The most distinctive feature of this site is a glutamate close to the start of the target chain, with a second one a few residues further on. Two acids on an otherwise largely greasy, proline-rich surface give a binder both a charge to answer and hydrogen-bonding groups to satisfy. The target is a protein of the uracil DNA glycosylase superfamily from Spirosoma; well-known members of this superfamily remove uracil from DNA. The binder is a nanobody. Every structure and every outcome below is a prediction model's reading of the interface, not a laboratory measurement.

Target sequence: MQEPFFEPWVGENYPSQAPKILVLGESHYGKPEWYTPAFTQYVVKDWALCQKGSSPFFTKIAKILLGKPYEWISLEEEHKLWNRVAFYNYVQQFVGDGPRMRPTPEMWAEAEEALDYVIAQLTPDIVIVTGKELGYHVGTFEKKYTGPAKFCYWTHPSARAFKKEDAVKAFDEAKNNYAK

Starting nanobody: QVQLQESGGGLVQAGGSLRLSCAASERTDGIYAMGWFRQGPGKEREFAAAISWSGATTYYADSVKGRFTISRDNDKNTVYLQMNSLKPDDTAVYYCAASNSISLSRLVEDGKADYWGQGTQVTVSS

Predicted complex (target, then binder):
């Protein structure tokens, strides 16, 4: 069990939530000079809290978790949502300069140990898994996992194949089951 | 606001033992690491021990490793520092600290805590 290199985003209101929701992305991409433990904090502030702009990834997730998958939401609503949840990218190294680079087997193995630590610390009720390849790797972790958290698997919110209906259905199922 | 209250300090002879307690006054949601720091006479405050919220991970300063044990209550509102084989050099004010970061390394390496207790005096006589 090993701490993640990139410190997870933990919204200021996360500890008081029911359900407690952890959102997993796959990977960070960037230049070597950006490689710091704080990088995920900057990504969330810049693109989920919109200090530099919006991102379809963060906005689509926020809409679904707010129960407004087909509605416009305000910046205030999106800000409040991201302050209620936790988020980090599963892979604990920069994969490369851009998303067409793929994580190595060693990066995937390292990531599994970090997830153990994060779940132990954050005690999420629901883990949202955002991506198909990510889902294969987290699914392997889940087979060994004996805790109470429910895993909710989505295709990547920015992918062409992403369907809000499928994500909503998976999330509703997780919400109905986490209290069992 | 989280308030930390230390107890269990006092005077003890070298070779003796003490157990320090640190209780949070109210809600501890959002606290993911707790630890102990100490400040000896004429010295800067230094790290002694830390424990993660889950209790699964602990860190110790080299000067106390093997003699001190940090632990937490099942209710997660209280942390303990069991101090054995005490030496005169262990004489210090001991401070409880707590962090909102899930990273135990940030508390241990950077000395960054979001909350501090008032401190409890431990005096070890020859």
């Amino acid at each position: 069990m090993q701490e993640p290199f990139f410190e997870p985003w933990v919204g200021e209101n996360y500890p008081s939530q029911a359900p407690k929701i952890l959102v997993l992305g796959e990977s960070h991409y960037g230049k070597p000079e950006w490689y710091t433990p704080a990088f995920t904090q900057y990504v969330v502030k810049d693109w989920a809290l919109c200090q530099k702009g919006s991102s379809p990834f963060f906005t689509k997730i926020a809409k679904i978790l707010l129960g407004k998958p087909y509605e416009w939401i305000s910046l205030e609503e999106e800000h409040k949502l991201w302050n209620r949840v936790a988020f980090y990218n599963y892979v604990q190294q920069f994969v490369g300069d851009g998303p067409r680079m793929r994580p190595t087997p060693e990066m995937w193995a390292e990531a599994e140990e970090a997830l153990d630590y994060v779940i132990a610390q954050l005690t999420p009720d629901i883990v949202i898994v955002t991506g198909k390849e990510l889902g294969y790797h987290v699914g392997t972790f889940e087979k060994k996992y004996t805790g109470p958290a429910k895993f909710c698997y989505w295709t990547h919110p920015s992918a062409r194949a992403f369907k809000k209906e499928d994500a909503v259905k998976a999330f509703d199922e997780a919400k109905n089951n986490y209290a069992k | 606001q989280v308030q930390l209250q230390e107890s269990g300090g006092g005077l003890v002879q070298a070779g003796g033992s003490l157990r320090l307690s640190c209780a949070a006054s109210e809600r501890t949601d959002g606290i993911y690491a707790m630890g102990w720091f100490r400040q000896g006479p004429g010295k800067e405050r230094e790290f002694a021990a830390a424990i993660s919220w889950s209790g699964a991970t602990t860190y110790y300063a080299d000067s106390v490793k093997g003699r001190f044990t940090i632990s937490r209550d099942n209710d997660k509102n209280t942390v303990y520092l069991q101090m054995n084989s005490l030496k005169p050099d262990d004489t210090a004010v001991y401070y409880c600290a707590a962090s909102n970061s899930i990273s135990l390394s940030r508390l241990v390496e950077d000395g960054k805590a979001d909350y501090w207790g008032q401190g409890t005096q431990v005096t070890v006589s020859s």

Numbering runs sequentially along each chain, so the nanobody positions do not follow an antibody numbering scheme.

The two acids are the target's E3 and E7. Around them lie the target's P4 and P8, then a helical patch with Y117, V118, A120, Q121 and L122. In the starting model, the binder's CDR3 does most of the work: S101 hydrogen-bonds E7, R106 forms a salt bridge with E7, S103 and S105 hydrogen-bond E3, and I102 nestles against P8, Q121 and L122. CDR1 and CDR2 add contacts to P15, A120, Q121 and L122.

What happens if a CDR3 leucine becomes aromatic, as in L104F? In the starting design, L104 reaches the target through its backbone, which hydrogen-bonds E3. The variant is much less likely to bind, by the model, so the starting design remains the incumbent. No reliable placement emerges for F104. The larger, flat ring may not fit where leucine does, though the contacts alone cannot show this.

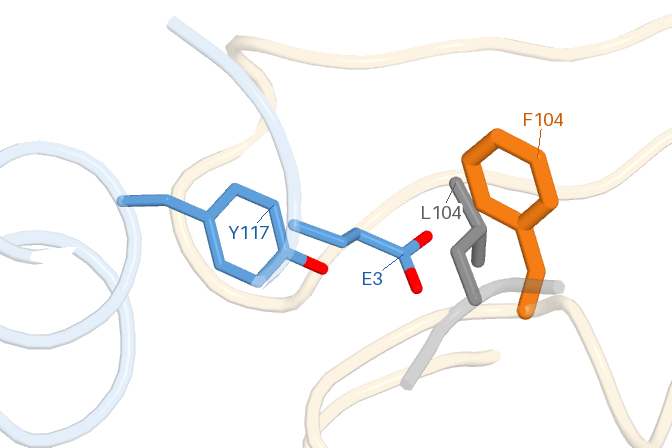
L104F laid onto the earlier design's pose, with the old side chain in gray, the new one in orange and the target's E3 and Y117 in blue. Throughout, dashed lines are the polar contacts of just the one model drawn; only those that persist from model to model count as bonds in the text.

Can the same position carry a positive charge while CDR2 turns greasier, as in S52L+Y59L+L104R? S52 only grazes Q121, Y59 only grazes E3, and L104 offers its backbone to E3. Predicted affinity falls sharply, and the incumbent stays. The model cannot settle the binder on the site. An arginine near E3 looks attractive on charge alone, yet that is not enough here; with three substitutions together, none can be singled out.

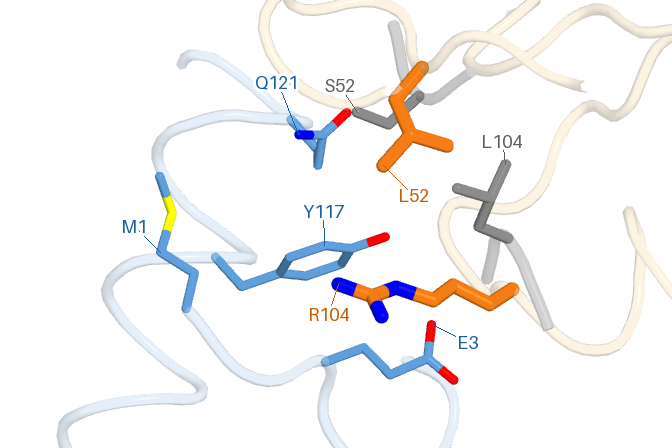
The L104R and S52L substitutions, shown with the target's M1, E3, Y117 and Q121.

Is a polar side chain the best neighbor for E3, or would S103L serve better? S103 sits in CDR3 and hydrogen-bonds E3. The variant is predicted to strengthen binding and becomes the incumbent. L103 gives up that hydrogen bond but lies against E3, P4 and E7, while the neighboring I102 gains contact with V118. The likely gain is nonpolar surface, covering P4 and the carbon portions of the two glutamates.

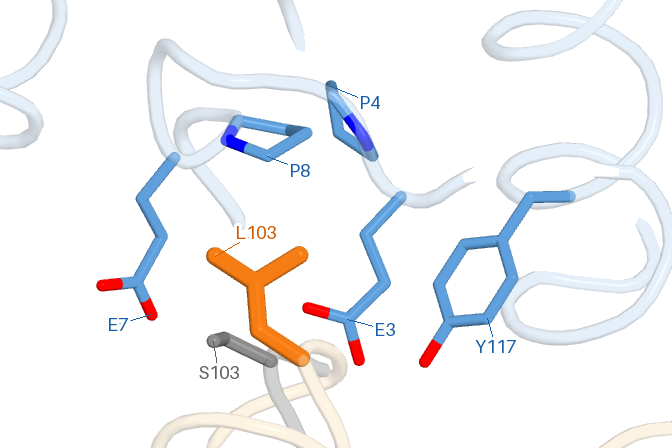
The S103L substitution beside the target's E3, P4, E7, P8 and Y117.

Does leucine's exact shape matter at 104, or will its isomer do, in G30S+S99E+L104I? G30 brushes P15, S99 has no lasting contact, and L104's backbone now hydrogen-bonds both E3 and Y117. The modelled interaction becomes far weaker, and the incumbent is kept. I104 preserves both backbone hydrogen bonds, so the damage shows elsewhere: Y32 leaves L122 for P15, and both Y32 and W53 lose their backbone hydrogen bonds to Q121. An added acid at 99 may sit poorly near an acidic target surface, but the trial does not isolate it.

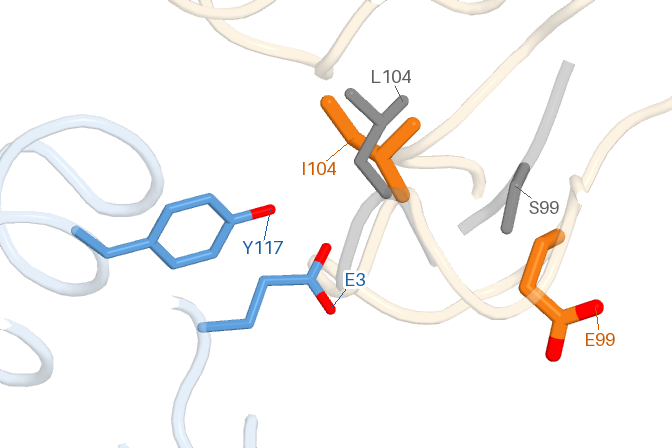
The L104I and S99E substitutions, with the target's E3 and Y117.

Can CDR3 mix greasy and polar groups differently, in D29Q+S101L+L103T? D29 leans on P15, S101 hydrogen-bonds E7, and L103 covers E3, P4 and E7. This variant is more likely to bind, by the model, and takes over as the incumbent. T103 keeps all three of L103's contacts and adds a hydrogen bond to E7, while L101 now lies against E7. I102 gains Y117 and a backbone hydrogen bond to E7, though some backbone hydrogen bonds to Q121 and Y117 disappear. Threonine plausibly helps by pairing a small nonpolar surface with a hydroxyl, but the three substitutions share the credit.

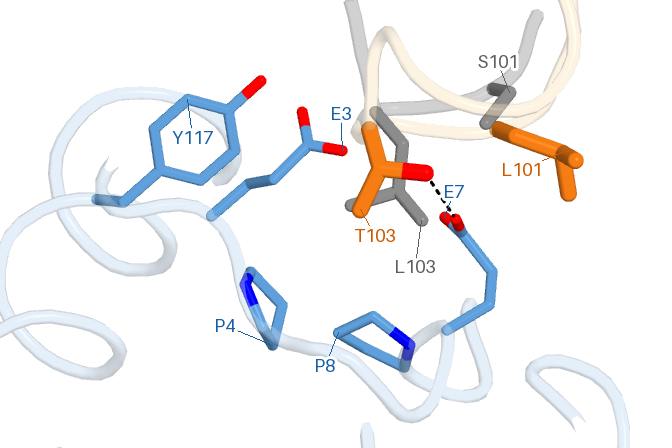
The L103T and S101L substitutions near the target's E3, P4, E7, P8 and Y117.

How much trimming can the center of CDR3 take, in I102V+T103P+L104A? I102 is the busiest residue, touching P8, Y117, V118, Q121 and L122 and using its backbone to hydrogen-bond E7 and Y117. T103 covers E3, P4 and E7, and L104's backbone holds E3. Predicted affinity drops steeply, so the incumbent is unchanged. The model finds no dependable pose. All three side chains lose either bulk or, in proline's case, a hydroxyl; which loss matters most is unknown.

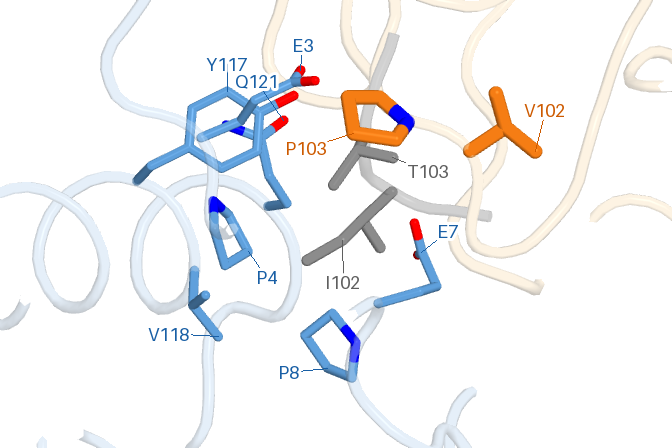
T103P and I102V laid onto the earlier design's pose, with the target's E3, P4, E7, P8, Y117, V118 and Q121.

Could CDR2 swap its tryptophan for a long charged chain, as in W53K? W53 rests against Q121 and hydrogen-bonds it through its backbone. The variant is predicted to weaken binding severely, and the incumbent holds. K53 has no trustworthy placement. Lysine lacks tryptophan's broad aromatic surface, which probably matters here, and no acid is recorded at this spot to repay its charge.

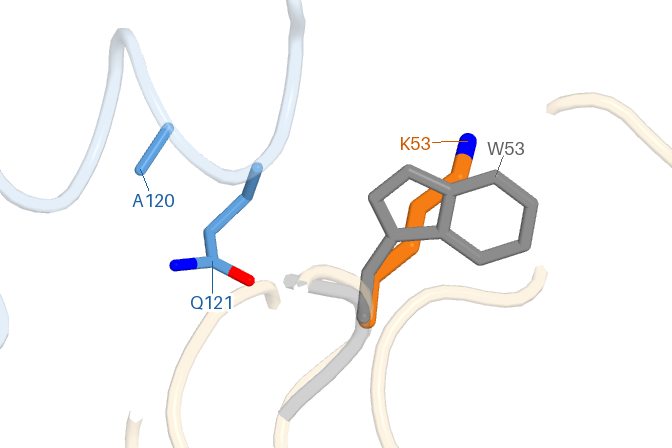
W53K laid onto the earlier design's pose, with the target's A120 and Q121.

Are flexible or slimmer nonpolar residues good stand-ins, in Y32M+Y59M+L101V? Y32 touches V10 and L122, Y59 makes no steady contact, and L101 lies against E7. By the model, binding becomes much less likely, and the incumbent survives. M32 keeps V10 but loses L122, while V101 still meets E7. R106 even regains a salt bridge with E7, yet W53 no longer rests on Q121. Losing the aromatic ring at 32 may contribute, though the trial cannot separate it from the other changes.

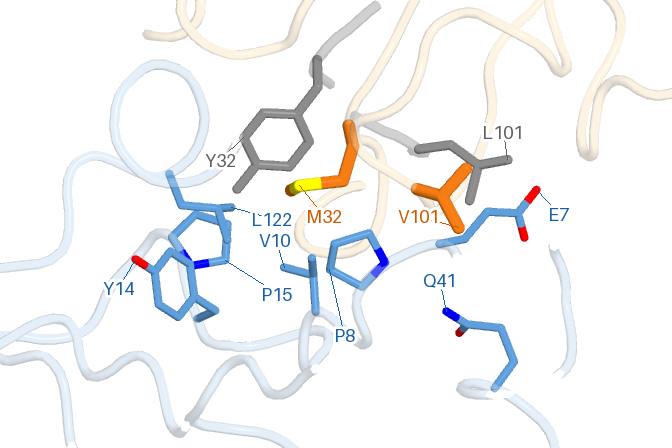
The Y32M and L101V substitutions, with the target's E7, P8, V10, Y14, P15, Q41 and L122.

Would a bigger side chain fill CDR2 more usefully, as in S52M? S52 sits against Y117. The modelled interaction gets weaker, and the incumbent remains. M52 contacts Q121 instead, W53 loses both its contacts with Q121, and S54 no longer touches A120. The longer methionine probably crowds its CDR2 neighbors.

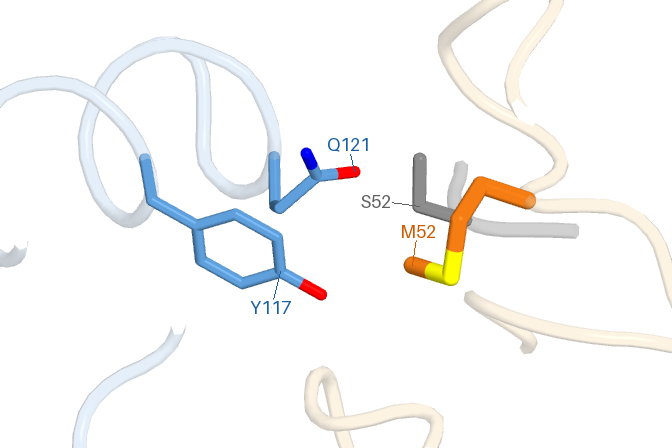
The S52M substitution, with the target's Y117 and Q121.

What if two serines turn greasy and leucine 104 gains a ring with a hydroxyl, in S54L+L104Y+S105M? S54 touches A120 and hydrogen-bonds Q121 with both backbone and side chain; S105 does the same with E3, and L104's backbone also holds E3. Predicted affinity falls a long way, leaving the incumbent in place. The binder adopts a different pose: L54 moves onto E3, P4, E7 and Y117, while Y104 and M105 make no steady contact. Removing two hydroxyls that served Q121 and E3 fits this loss, but the blame is shared.

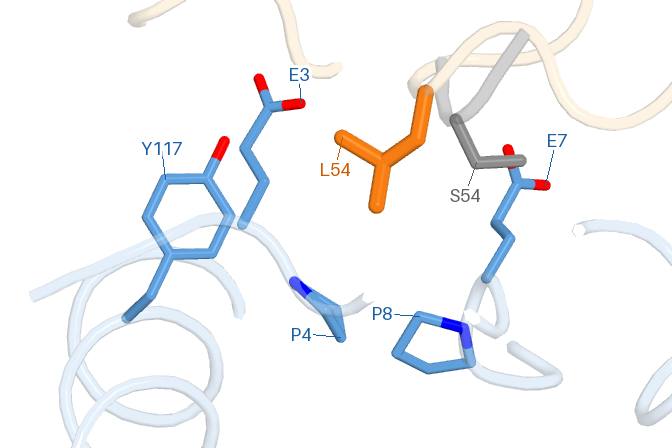
The S54L substitution, with the old binder laid onto the new pose and the target's E3, P4, E7, P8 and Y117.

Does a hydroxyl at the edge of CDR1 matter, as in T28V? T28 merely brushes P15. The variant is predicted to weaken binding, and the incumbent stands. V28 has no lasting contact, yet Q29 picks up P15. These contacts do not explain the decline.

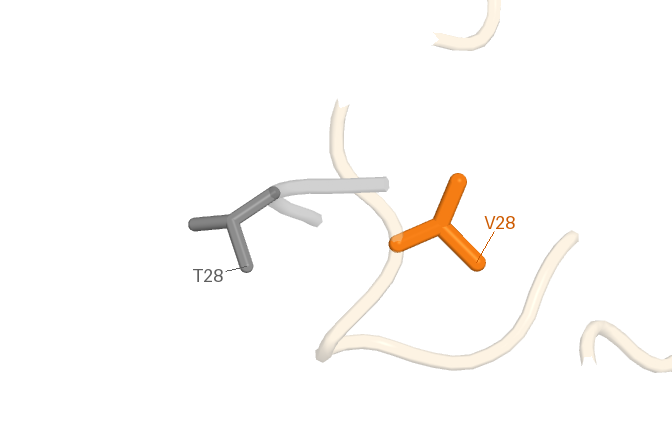
The T28V substitution, with the old binder laid onto the new pose and no target residue close enough to be drawn.

Next door, is a long amide needed, or will Q29S do? Q29 has no steady contact in the incumbent's model. Predicted affinity is essentially unchanged, so the incumbent is retained. S29 only skims P15, and a small polar residue seems as acceptable as a longer one at this lightly used position.

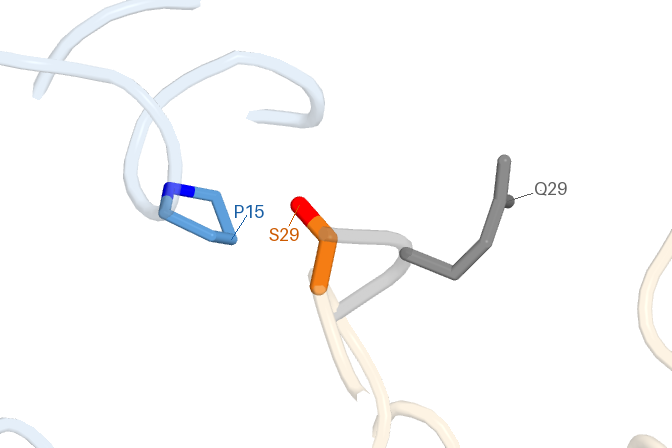
The Q29S substitution, with the target's P15.

Could an uncharged polar chain work at 104, as in L104Q? L104's backbone still hydrogen-bonds E3. The modelled interaction gets far weaker, and the incumbent is not replaced. Q104 cannot be placed with confidence. Leucine's nonpolar character probably matters, although the recorded contacts show only its backbone at work.

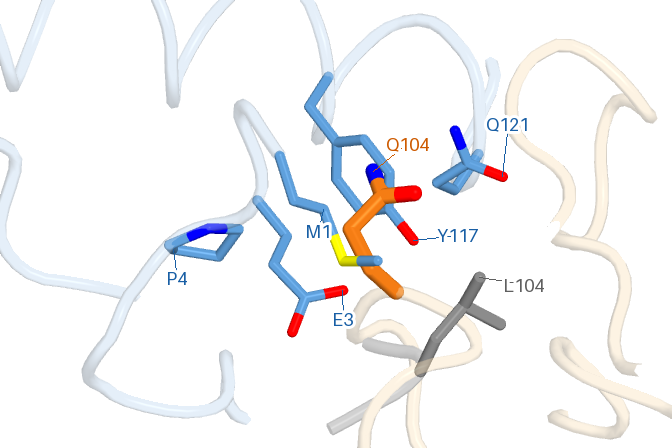
L104Q laid onto the earlier design's pose, with the target's M1, E3, P4, Y117 and Q121.

Is there anything to gain from an idle CDR2 position, as in A56D? A56 has no steady contact with the target. This variant is predicted to strengthen binding and becomes the incumbent. D56 comes only lightly near M1. Its negative charge could suit the positive amino group expected at a chain's start, but so faint a contact leaves the reason uncertain.

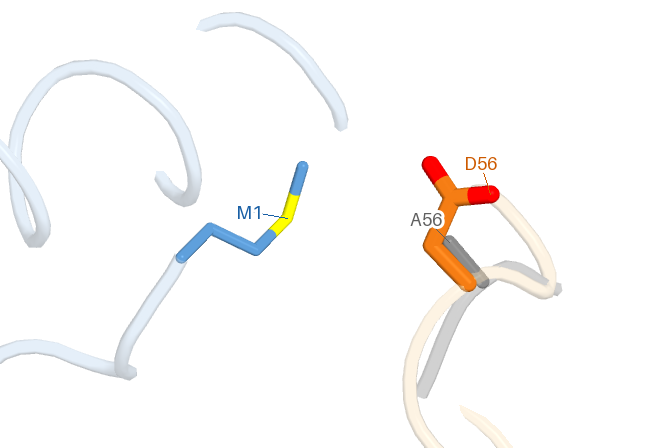
The A56D substitution, with the target's M1.

If leucine and threonine both suit position 103, will a full ring suit it too, as in T103F? T103 covers E3, P4 and E7 and hydrogen-bonds E7. By the model, the variant is far less likely to bind, and the incumbent carries on. F103 gets no secure placement. Phenylalanine is bulkier than either accepted residue and has no hydroxyl for E7; size is the likelier problem, since leucine lacks a hydroxyl too.

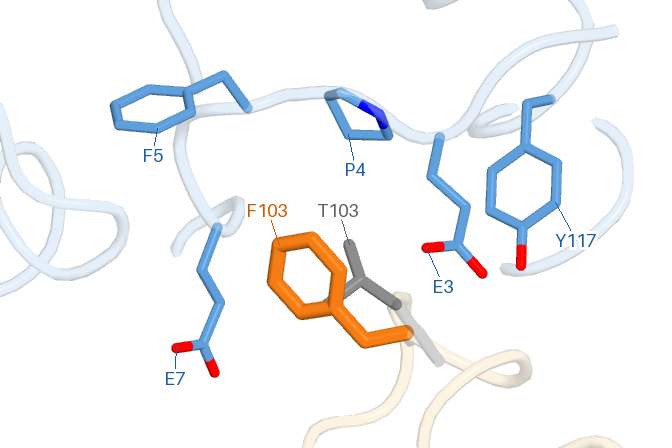
The T103F substitution, with the target's E3, P4, F5, E7 and Y117.

Can histidine at 104 win more from E3, as in L104H? The leucine offers only its backbone hydrogen bond to E3. The variant is predicted to weaken binding greatly, so the incumbent persists. Yet H104 keeps that bond, adds a side-chain hydrogen bond and lies against E3, while Y32 gains Q121. More contacts accompany a worse prediction, and the contacts do not say why.

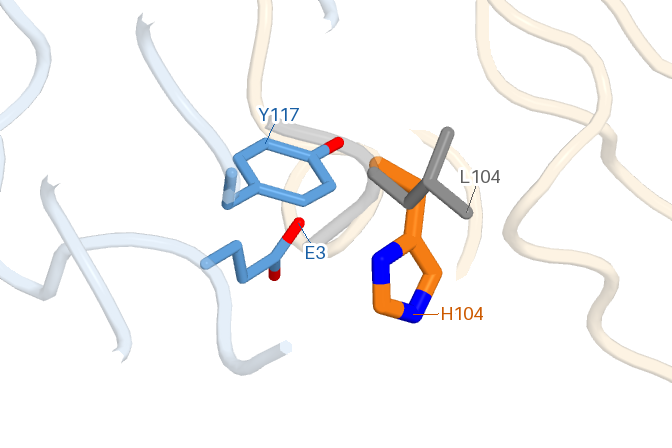
The L104H substitution, with the target's E3 and Y117.

What do a CDR1 ring, a CDR2 amide and a new CDR3 acid do together, in G30Y+S54N+S105D? G30 brushes P15, S54 touches A120 and hydrogen-bonds Q121, and S105 hydrogen-bonds E3 through backbone and side chain. Predicted affinity plunges, and the incumbent is kept. The pose shifts: Y30 meets the target's E12, N54 keeps Q121 but loses A120, and D105 keeps only its backbone hydrogen bond. Its negative charge now sits close to E3's, a plausible source of repulsion, though the other substitutions may share the blame.

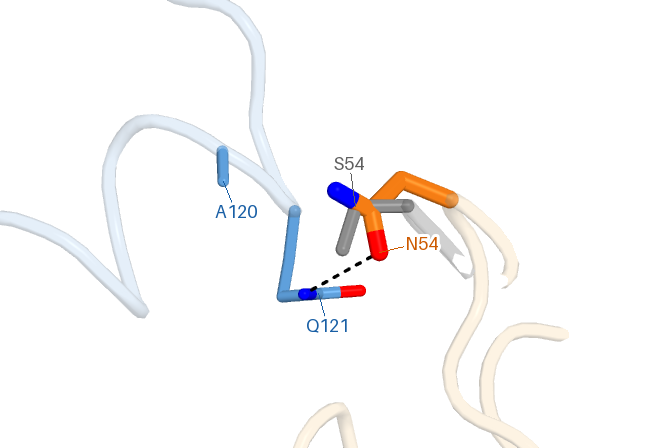
The S54N substitution, with the target's A120 and Q121.

The overall best is therefore the variant that introduced A56D. Relative to the start it carries D29Q+A56D+S101L+S103T, and it is predicted to bind far more strongly.

Best design: QVQLQESGGGLVQAGGSLRLSCAASERTQGIYAMGWFRQGPGKEREFAAAISWSGDTTYYADSVKGRFTISRDNDKNTVYLQMNSLKPDDTAVYYCAASNLITLSRLVEDGKADYWGQGTQVTVSS

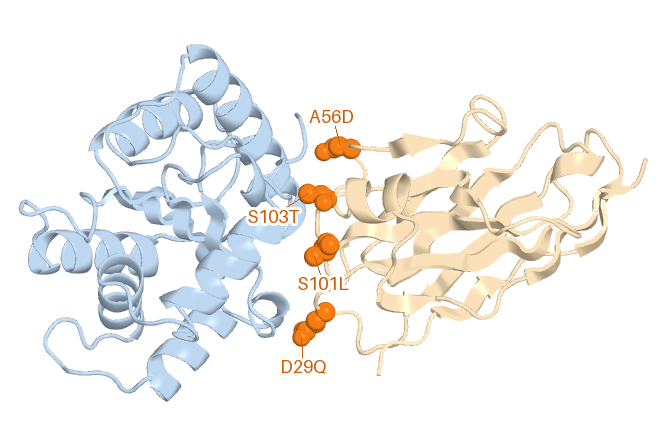
The whole final complex, with the target in pale blue, the binder in pale orange and the side chains that differ from the start as orange spheres.

What does this target want from a binder? The predictions favor a CDR3 that meets E3 and E7 with compact side chains. At 103, leucine improves on serine, and threonine works within a better combination; phenylalanine is too much. Isoleucine at 102 sits at the heart of the interface, and leucine at 101 belongs to the successful combination. Leucine at 104 is best left alone: every replacement tried fares far worse, including three tested singly that are aromatic, amide or imidazole, even when contacts with E3 survive or grow.

Around Q121, the predictions favor tryptophan at 53 and small serines at 52 and 54, although the case for 54 rests on combined changes. Serine at 105 suits E3, while an acid there risks repulsion, again with shared blame. Tyrosine at 32 looks worth keeping, with the same doubt. Position 29 is forgiving, 28 prefers threonine for unclear reasons, and an acid at 56 helps near M1. Above all, a contact count can mislead: a residue that touches more of this target is not always predicted to bind it better.